The target was an Hpt domain-containing protein from Aliikangiella.

Target sequence: MSELLDEQVVNELKDIMGDDLGVLMETFITDSHDKINELESIIYGADNDAIRRLAHSLKGSSKNIGANQLADKCERLEHDARNEKLGDRQAYFDAICESFDLTKTGIEGLLQS

Starting minibinder sequence: DKLLDILAEALNGGLDKEKSKRLKKLVAKAPLNFQLELLRFVKKKKKEYKENGPKKISKEEFEEMLIDAVIDKIINAFELSEPVAKEVMAQ

Predicted starting complex, target first:
């Protein structure tokens, strides 16, 4: 909940979603996991527009639940893919995976209290 | 999908079962961030109505306005003409 999840966004979601907060967060986790698997399959490929679209989608979802660090990692990947300036492909993927794992742990802690 | 079921239930007063199915199919094609924004919007408007709205308009009028607002958001998100969005909500 701390630094990984924006408290203002999370508090608004709690107020608005009530008992449905868990479904929202679980849907985010499942969707993000699927998108990260897809990213793994394409990150070394030549289709920069596919990479860009996937990063853009994950960025949007992350912002919606207050996962600002994950959104920032996705923004960097999206930006560099759009400009055809992808550098170390493994570095982009590892950063997103690490941030997602931290975000997921934060969500699980939020829902467990 | 449980998220779309929650959305459909939140709009249930304004939609019949067939229109609810069509809405869920259309929204399911959208990126997750749109689905999340739409659900937040619907729940926020319903909460605002319960707190302040019944004195101003009937529940039926509110539900109709909410459905119209949802359709408008879908039109904007898909760059669809209004007739196409209304056709999705019709049979």
């Amino acid at each position: 909940m701390s630094e990984l999840l924006d408290e203002q966004v999370v508090n608004e979601l709690k107020d608005i979603m009530g008992d449905d907060l868990g479904v929202l967060m679980e849907t985010f986790i499942t969707d993000s996991h699927d998108k990260i698997n897809e990213l793994e399959s394409i990150i070394y490929g030549a289709d920069n527009d596919a990479i860009r679209r996937l990063a853009h989608s994950l960025k949007g979802s992350s912002k919606n639940i207050g996962a600002n660090q994950l959104a920032d990692k996705c923004e960097r990947l999206e930006h560099d893919a759009r400009n055809e300036k992808l550098g170390d492909r493994q570095a982009y993927f590892d950063a997103i995976c690490e941030s997602f794992d931290l975000t997921k742990t934060g969500i699980e802690g939020l829902l467990q209290s | 999908d449980k998220l779309l079921d929650i959305l459909a239930e939140a709009l249930n007063g304004g939609l019949d079962k067939e229109k609810s199915k069509r809405l869920k199919k259309l929204v399911a094609k959208a990126p997750l961030n749109f689905q999340l924004e739409l659900l937040r919007f619907v729940k926020k408007k319903k909460k605002e109505y319960k707190e302040n709205g019944p004195k101003k308009i009937s529940k039926e009028e509110f539900e109709e306005m909410l459905i119209d607002a949802v359709i408008d958001k879908i039109i904007n998100a898909f760059e669809l003409s209004e007739p196409v969005a209304k056709e999705v909500m019709a049979q």

Nothing here was measured; every structure and outcome is a computed prediction.

From what the model said, tyrosine in place of the binder's Ile6 likely diminished binding severely. The isoleucine, on helix 1, had rested against the target's Asp20 and Val23, and the variant could not be placed with confidence. An aromatic ring may have been too bulky for that spot.

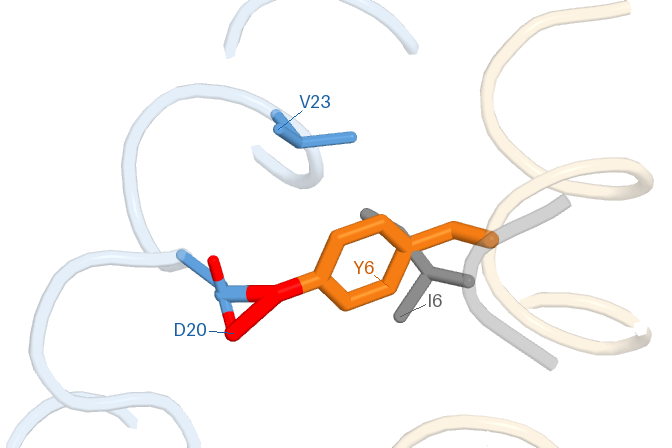
Tyrosine in place of Ile6 near the target's Asp20 and Val23, with the old side chain gray, the new one orange and target residues blue. In every panel, a dashed line is a polar contact in that particular model; some don't hold up in repeat predictions, and the text doesn't count them.

With asparagine in place of Leu39, on the binder's helix 3, predicted binding went down sharply. Leucine had lain against the target's Met17, and the variant had no dependable pose. A polar amide was probably a poor partner for the greasy methionine.

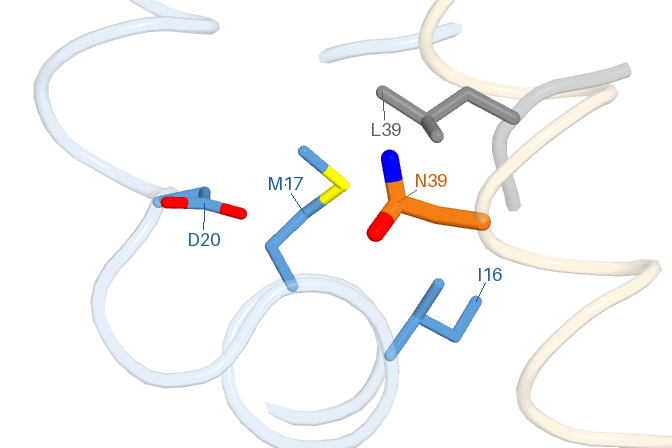
Asparagine in place of Leu39, with the target's Ile16, Met17 and Asp20.

The form with asparagine in place of Leu36, also on helix 3, was predicted to perform far worse than the incumbent, still the starting design. Leucine had reached the target's Leu24 and Asn64. No reliable complex emerged, which suggested that the hydrophobic contact mattered more than any hydrogen bond an amide could offer.

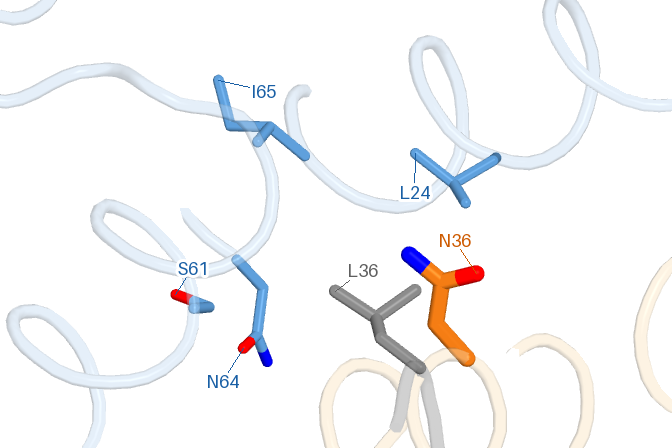
Asparagine in place of Leu36, with the target's Leu24, Ser61, Asn64 and Ile65.

Phenylalanine in place of Leu32, arginine in place of Lys43 and isoleucine in place of Lys44 were together predicted to reduce affinity. Along helix 3, Leu32 had touched the target's Thr27 and Asp31, Lys43 its Met17 and Asp20, and Lys44 its Ile16. The variant's placement was uncertain, and it could not show which edit was responsible.

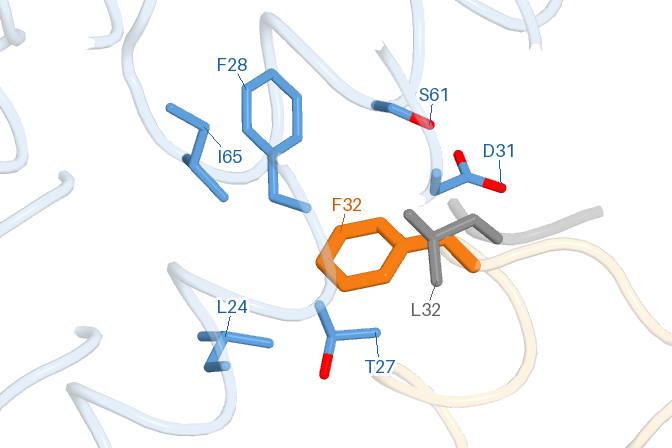
Phenylalanine in place of Leu32, with target residues including Thr27, Phe28 and Asp31.

The next variant had threonine in place of Asn33, and its computed binding was on par with the incumbent's. Threonine kept this helix 3 position against the target's Gly60 and added hydrogen bonds to that residue's backbone and to the target's Asn64. The extra bonds brought no evident gain, and asparagine stayed.

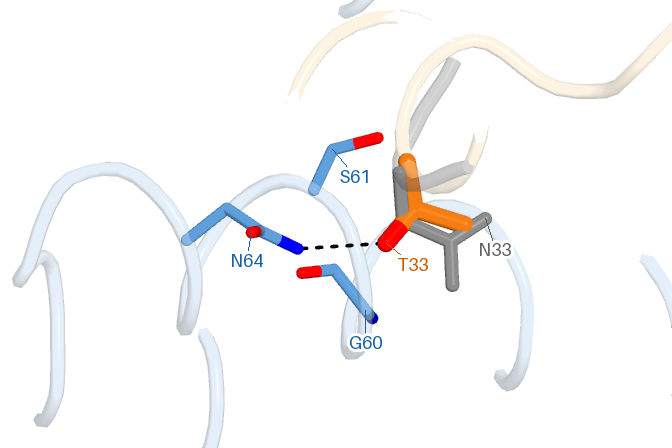
Threonine in place of Asn33, with the target's Gly60, Ser61 and Asn64.

According to the model, arginine in place of Lys43, this time alone, likely diminished binding. Lysine had leaned on the target's Met17 and formed a salt bridge with its Asp20. Arginine kept the charge but gave no trustworthy pose, so its broader guanidinium tip may have fitted poorly.

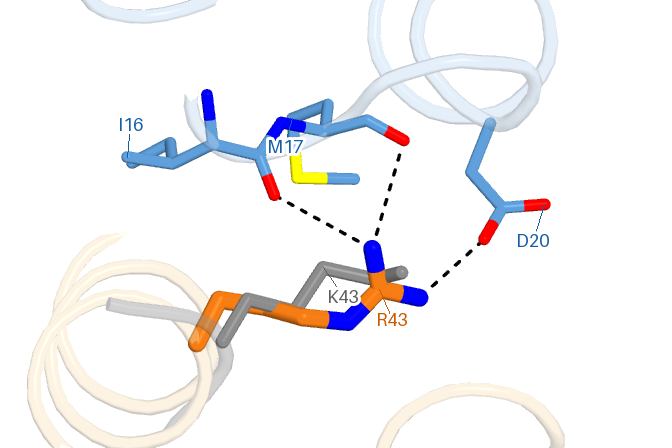
Arginine in place of Lys43, with the target's Ile16, Met17 and Asp20.

With valine in place of Leu39, predicted binding went up, and this variant became the incumbent. Both side chains touched the target's Met17, so the contacts did not explain the gain. Taken with the asparagine result, it suggested a site that favored a compact, nonpolar residue.

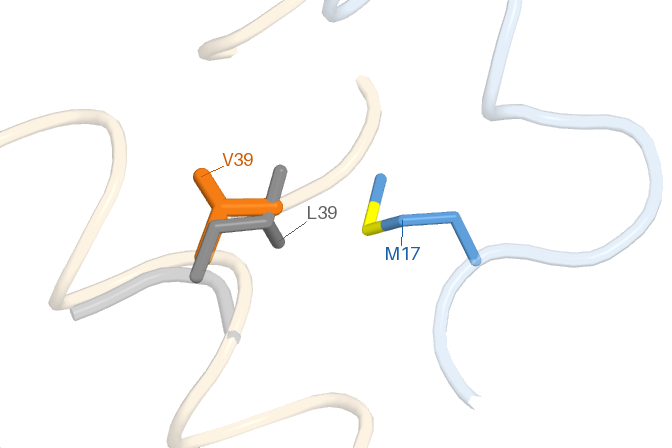
Valine in place of Leu39, with the target's Met17.

Against the target, the form with lysine in place of Glu37 was expected to perform on a par with the incumbent. Either side chain, projecting from helix 3, only grazed the target's Asn64, which probably explained why reversing the charge mattered so little. Glutamate was retained.

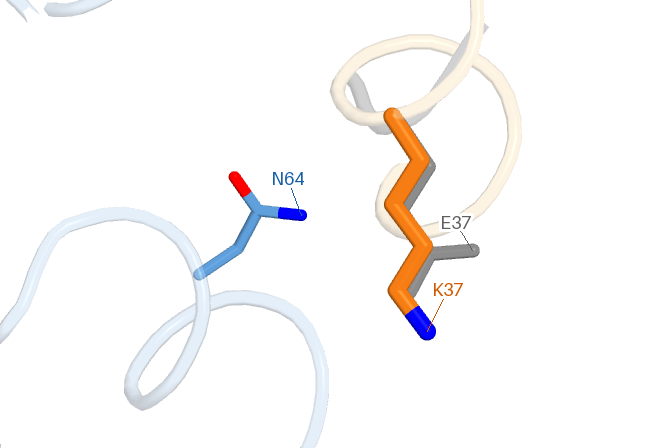
Lysine in place of Glu37, with the target's Asn64.

Leucine in place of Ile6, proline in place of Leu32 and isoleucine in place of Leu36 were jointly predicted to reduce affinity greatly. In the incumbent, Ile6 met the target's Asp20 and Val23, Leu32 its Thr27 and Asp31, and Leu36 its Leu24, Ser61 and Asn64. The model found no convincing arrangement for the variant. Proline can disrupt a helix, but no edit was isolated.

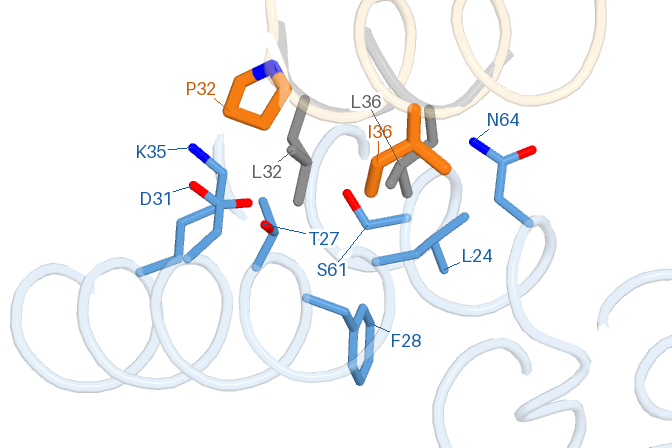
Isoleucine in place of Leu36 and proline in place of Leu32, with target residues including Leu24, Thr27, Asp31 and Asn64.

Another variant combined methionine in place of Asn33, leucine in place of Glu37 and glutamate in place of Lys47; its modelled binding was far weaker. Asn33 had been hydrogen-bonded to the target's Asn64, which Glu37 merely brushed, while Lys47, farther along helix 3, had formed a salt bridge with the target's Asp15. Setting an acid opposite that aspartate was a plausible cause, though the uncertain pose and combined edits left this open.

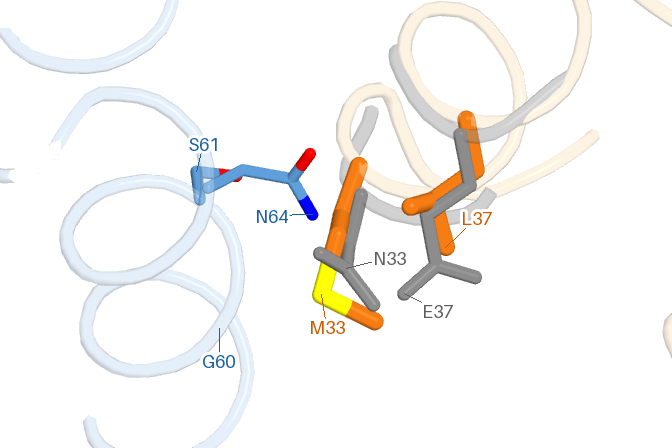
Methionine in place of Asn33 and leucine in place of Glu37, overlaid on the earlier design's pose beside the target's Gly60, Ser61 and Asn64.

From what the model said, isoleucine in place of Leu32 likely had little effect on binding. It met the target's Thr27 and Asp31 as leucine had. Nearby contacts shuffled, with the binder's Leu36 trading the target's Leu24 for Thr27 and the binder's Arg40 picking up Leu24. The site seemed to accept either isomer, and leucine stayed.

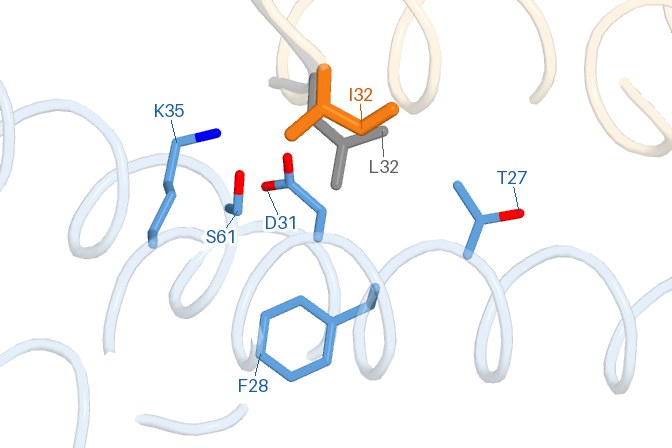
Isoleucine in place of Leu32, with target residues including Thr27, Phe28 and Asp31.

With isoleucine in place of Leu3, aspartate in place of Glu37 and glutamate in place of Lys43, predicted binding fell steeply. Leu3, on helix 1, had covered the target's Leu24 and Thr27, Glu37 had contributed little, and Lys43 had paired with the target's Asp20. The variant had no credible pose. Repulsion from Asp20 was a reasonable suspect, but the other edits could not be cleared.

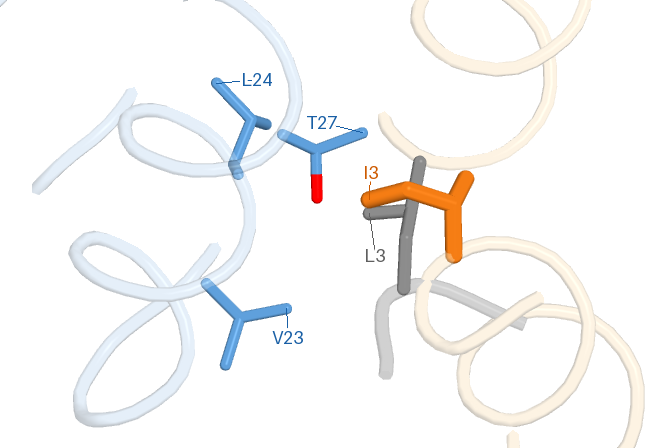
Isoleucine in place of Leu3, with the target's Val23, Leu24 and Thr27.

The form with serine in place of Arg40 was predicted to perform far worse than the incumbent. From helix 3, arginine had lain along the target's Leu13 and hydrogen-bonded to both the backbone and side chain of its Asn64. The variant could not be positioned reliably, and serine was presumably too short to do either job.

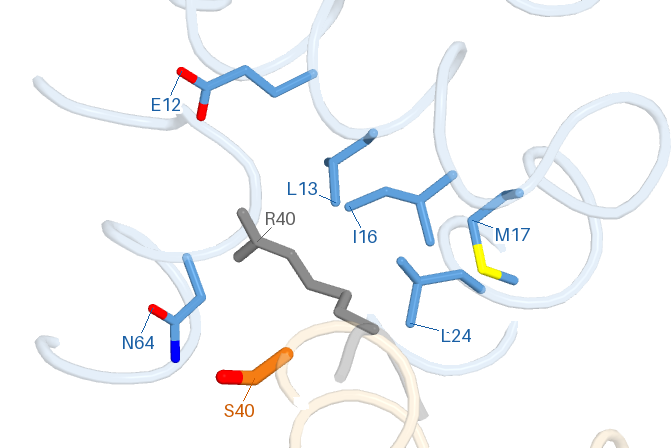
Serine in place of Arg40, with target residues including Glu12, Leu13 and Asn64.

Serine in place of Leu36 was predicted to reduce affinity drastically. Leucine had filled the space beside the target's Leu24, Ser61 and Asn64, and without it the model again failed to settle on a complex. As with asparagine, the loss of nonpolar bulk was the likely cause.

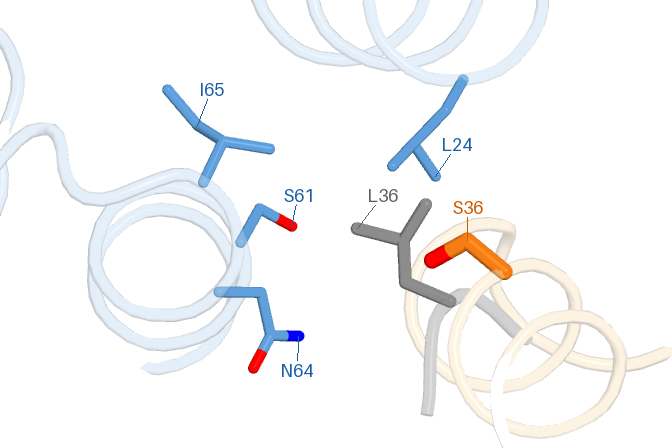
Serine in place of Leu36, with the target's Leu24, Ser61, Asn64 and Ile65.

The following variant had lysine in place of Arg40, and its computed binding was stronger, making it the incumbent. Lysine kept the contact with the target's Leu13 and the hydrogen bond to its Asn64 side chain, lost the backbone bond, and reached the target's Leu24. The binder's Glu37 also gained a hydrogen bond to Asn64. A slimmer chain that was still long and basic may have fitted better among the leucines.

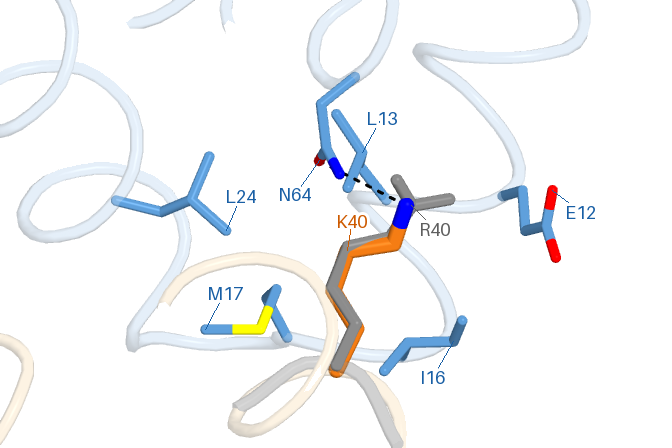
Lysine in place of Arg40, with target residues including Leu13, Leu24 and Asn64.

By the model's account, serine in place of Asn33 likely left binding about the same. Serine stayed against the target's Gly60, but both it and the binder's Glu37 lacked the earlier hydrogen bonds to the target's Asn64. Meanwhile the binder's Lys40 bonded to the Asn64 backbone, its Leu36 reached the target's Ser61, and its Lys44 paired with the target's Glu12. These shifts may have cancelled out, and the edit was not adopted.

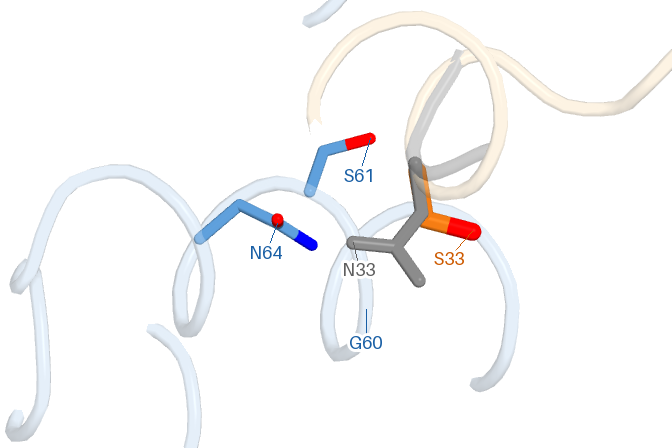
Serine in place of Asn33, with the target's Gly60, Ser61 and Asn64.

With valine in place of Ile6, serine in place of Asn33 and arginine in place of Lys44, predicted binding rose, and all three edits were carried forward. Valine preserved the contacts with the target's Asp20 and Val23, and serine the one with its Gly60. Arginine still lay against the target's Ile16 and added a salt bridge to its Glu12. The bonds around Asn64 rearranged as they had with serine alone, and the binder's Lys40 also reached Ile16. Since serine alone had been neutral, the gain probably involved valine, arginine or the combination.

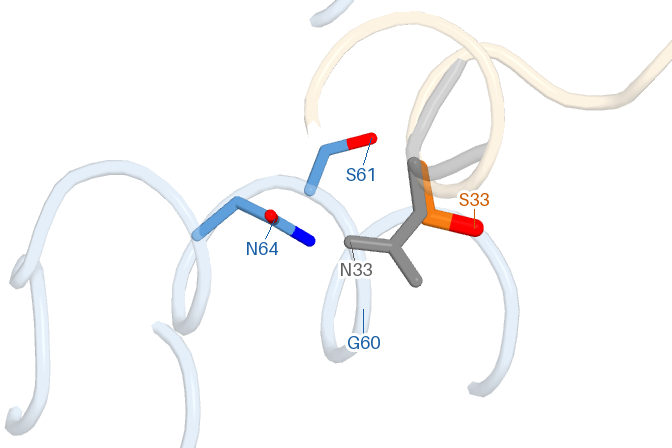
Serine in place of Asn33 within the combined variant, with the target's Gly60, Ser61 and Asn64.

Against the target, the form with histidine in place of Leu36 was expected to perform far worse than the incumbent. Histidine still touched the target's Leu24 and Asn64 but not its Ser61. The binder's Lys40 lost its hydrogen bonds to Asn64, and its Lys47 no longer nestled against the target's Asp15. The rigid, polar ring seemed to unsettle the seating of helix 3.

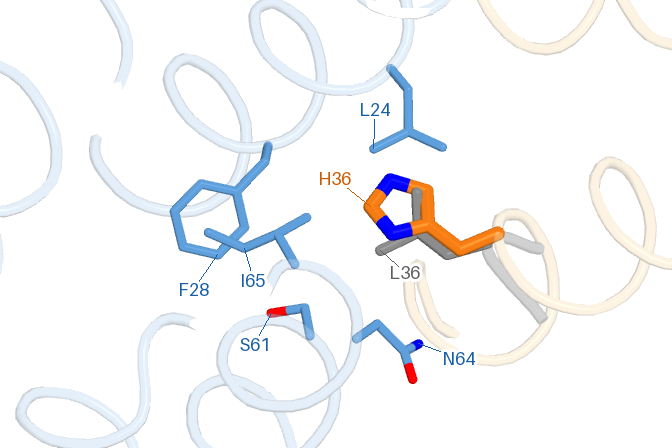
Histidine in place of Leu36, with target residues including Leu24, Ser61 and Asn64.

Threonine in place of Leu32, glutamine in place of Leu36 and valine in place of Lys43 were together predicted to reduce affinity heavily. The edits removed the leucines facing the target's Thr27 and Leu24, along with the charge that paired with its Asp20, and the resulting pose was unreliable. Blame could not be divided, although the loss agreed with the other polar replacements of Leu36.

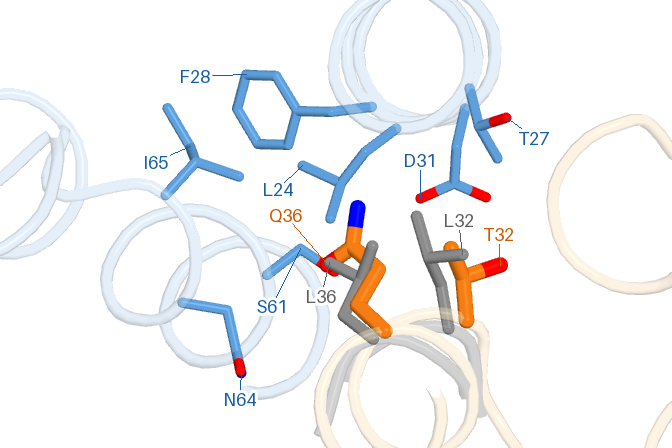
Glutamine in place of Leu36 and threonine in place of Leu32, overlaid on the earlier design's pose beside target residues including Leu24, Thr27, Asp31 and Asn64.

The best design overall carried Val6, Ser33, Val39, Lys40 and Arg44. It had a confidently modelled interface and was predicted to bind far better than the starting design.

Final sequence: DKLLDVLAEALNGGLDKEKSKRLKKLVAKAPLSFQLELVKFVKRKKKEYKENGPKKISKEEFEEMLIDAVIDKIINAFELSEPVAKEVMAQ

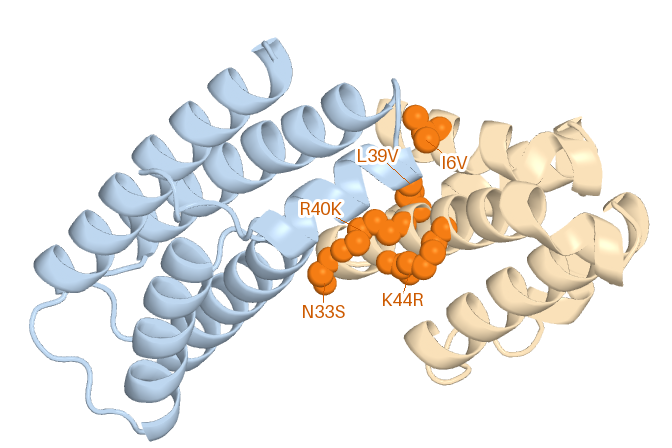
The final complex, with the target pale blue, the binder pale orange and side chains that differ from the start as orange spheres.

The predictions favored a binder that laid aliphatic side chains on the target's helices. Helix 3 carried most of the interface, with leucine at position 36 against the target's Leu24, Ser61 and Asn64, valine at 39 against its Met17, and leucine or isoleucine at 32 against its Thr27 and Asp31. Helix 1 added Leu3 and a modest branched residue, isoleucine or valine, at 6.

Beside these, the predictions favored long basic side chains: lysine at 40 reaching the target's Leu13 and Asn64, lysine at 43 for its Asp20 and, on less direct evidence, arginine at 44 for its Glu12 and lysine at 47 for its Asp15. Position 33 tolerated small polar residues, and 37 accepted either charge. The edits to avoid were polar residues at 36, asparagine at 39, tyrosine at 6, serine at 40 and arginine at 43. Proline at 32 and acids at 43 or 47 also looked unfavorable, though they were tried only alongside other edits.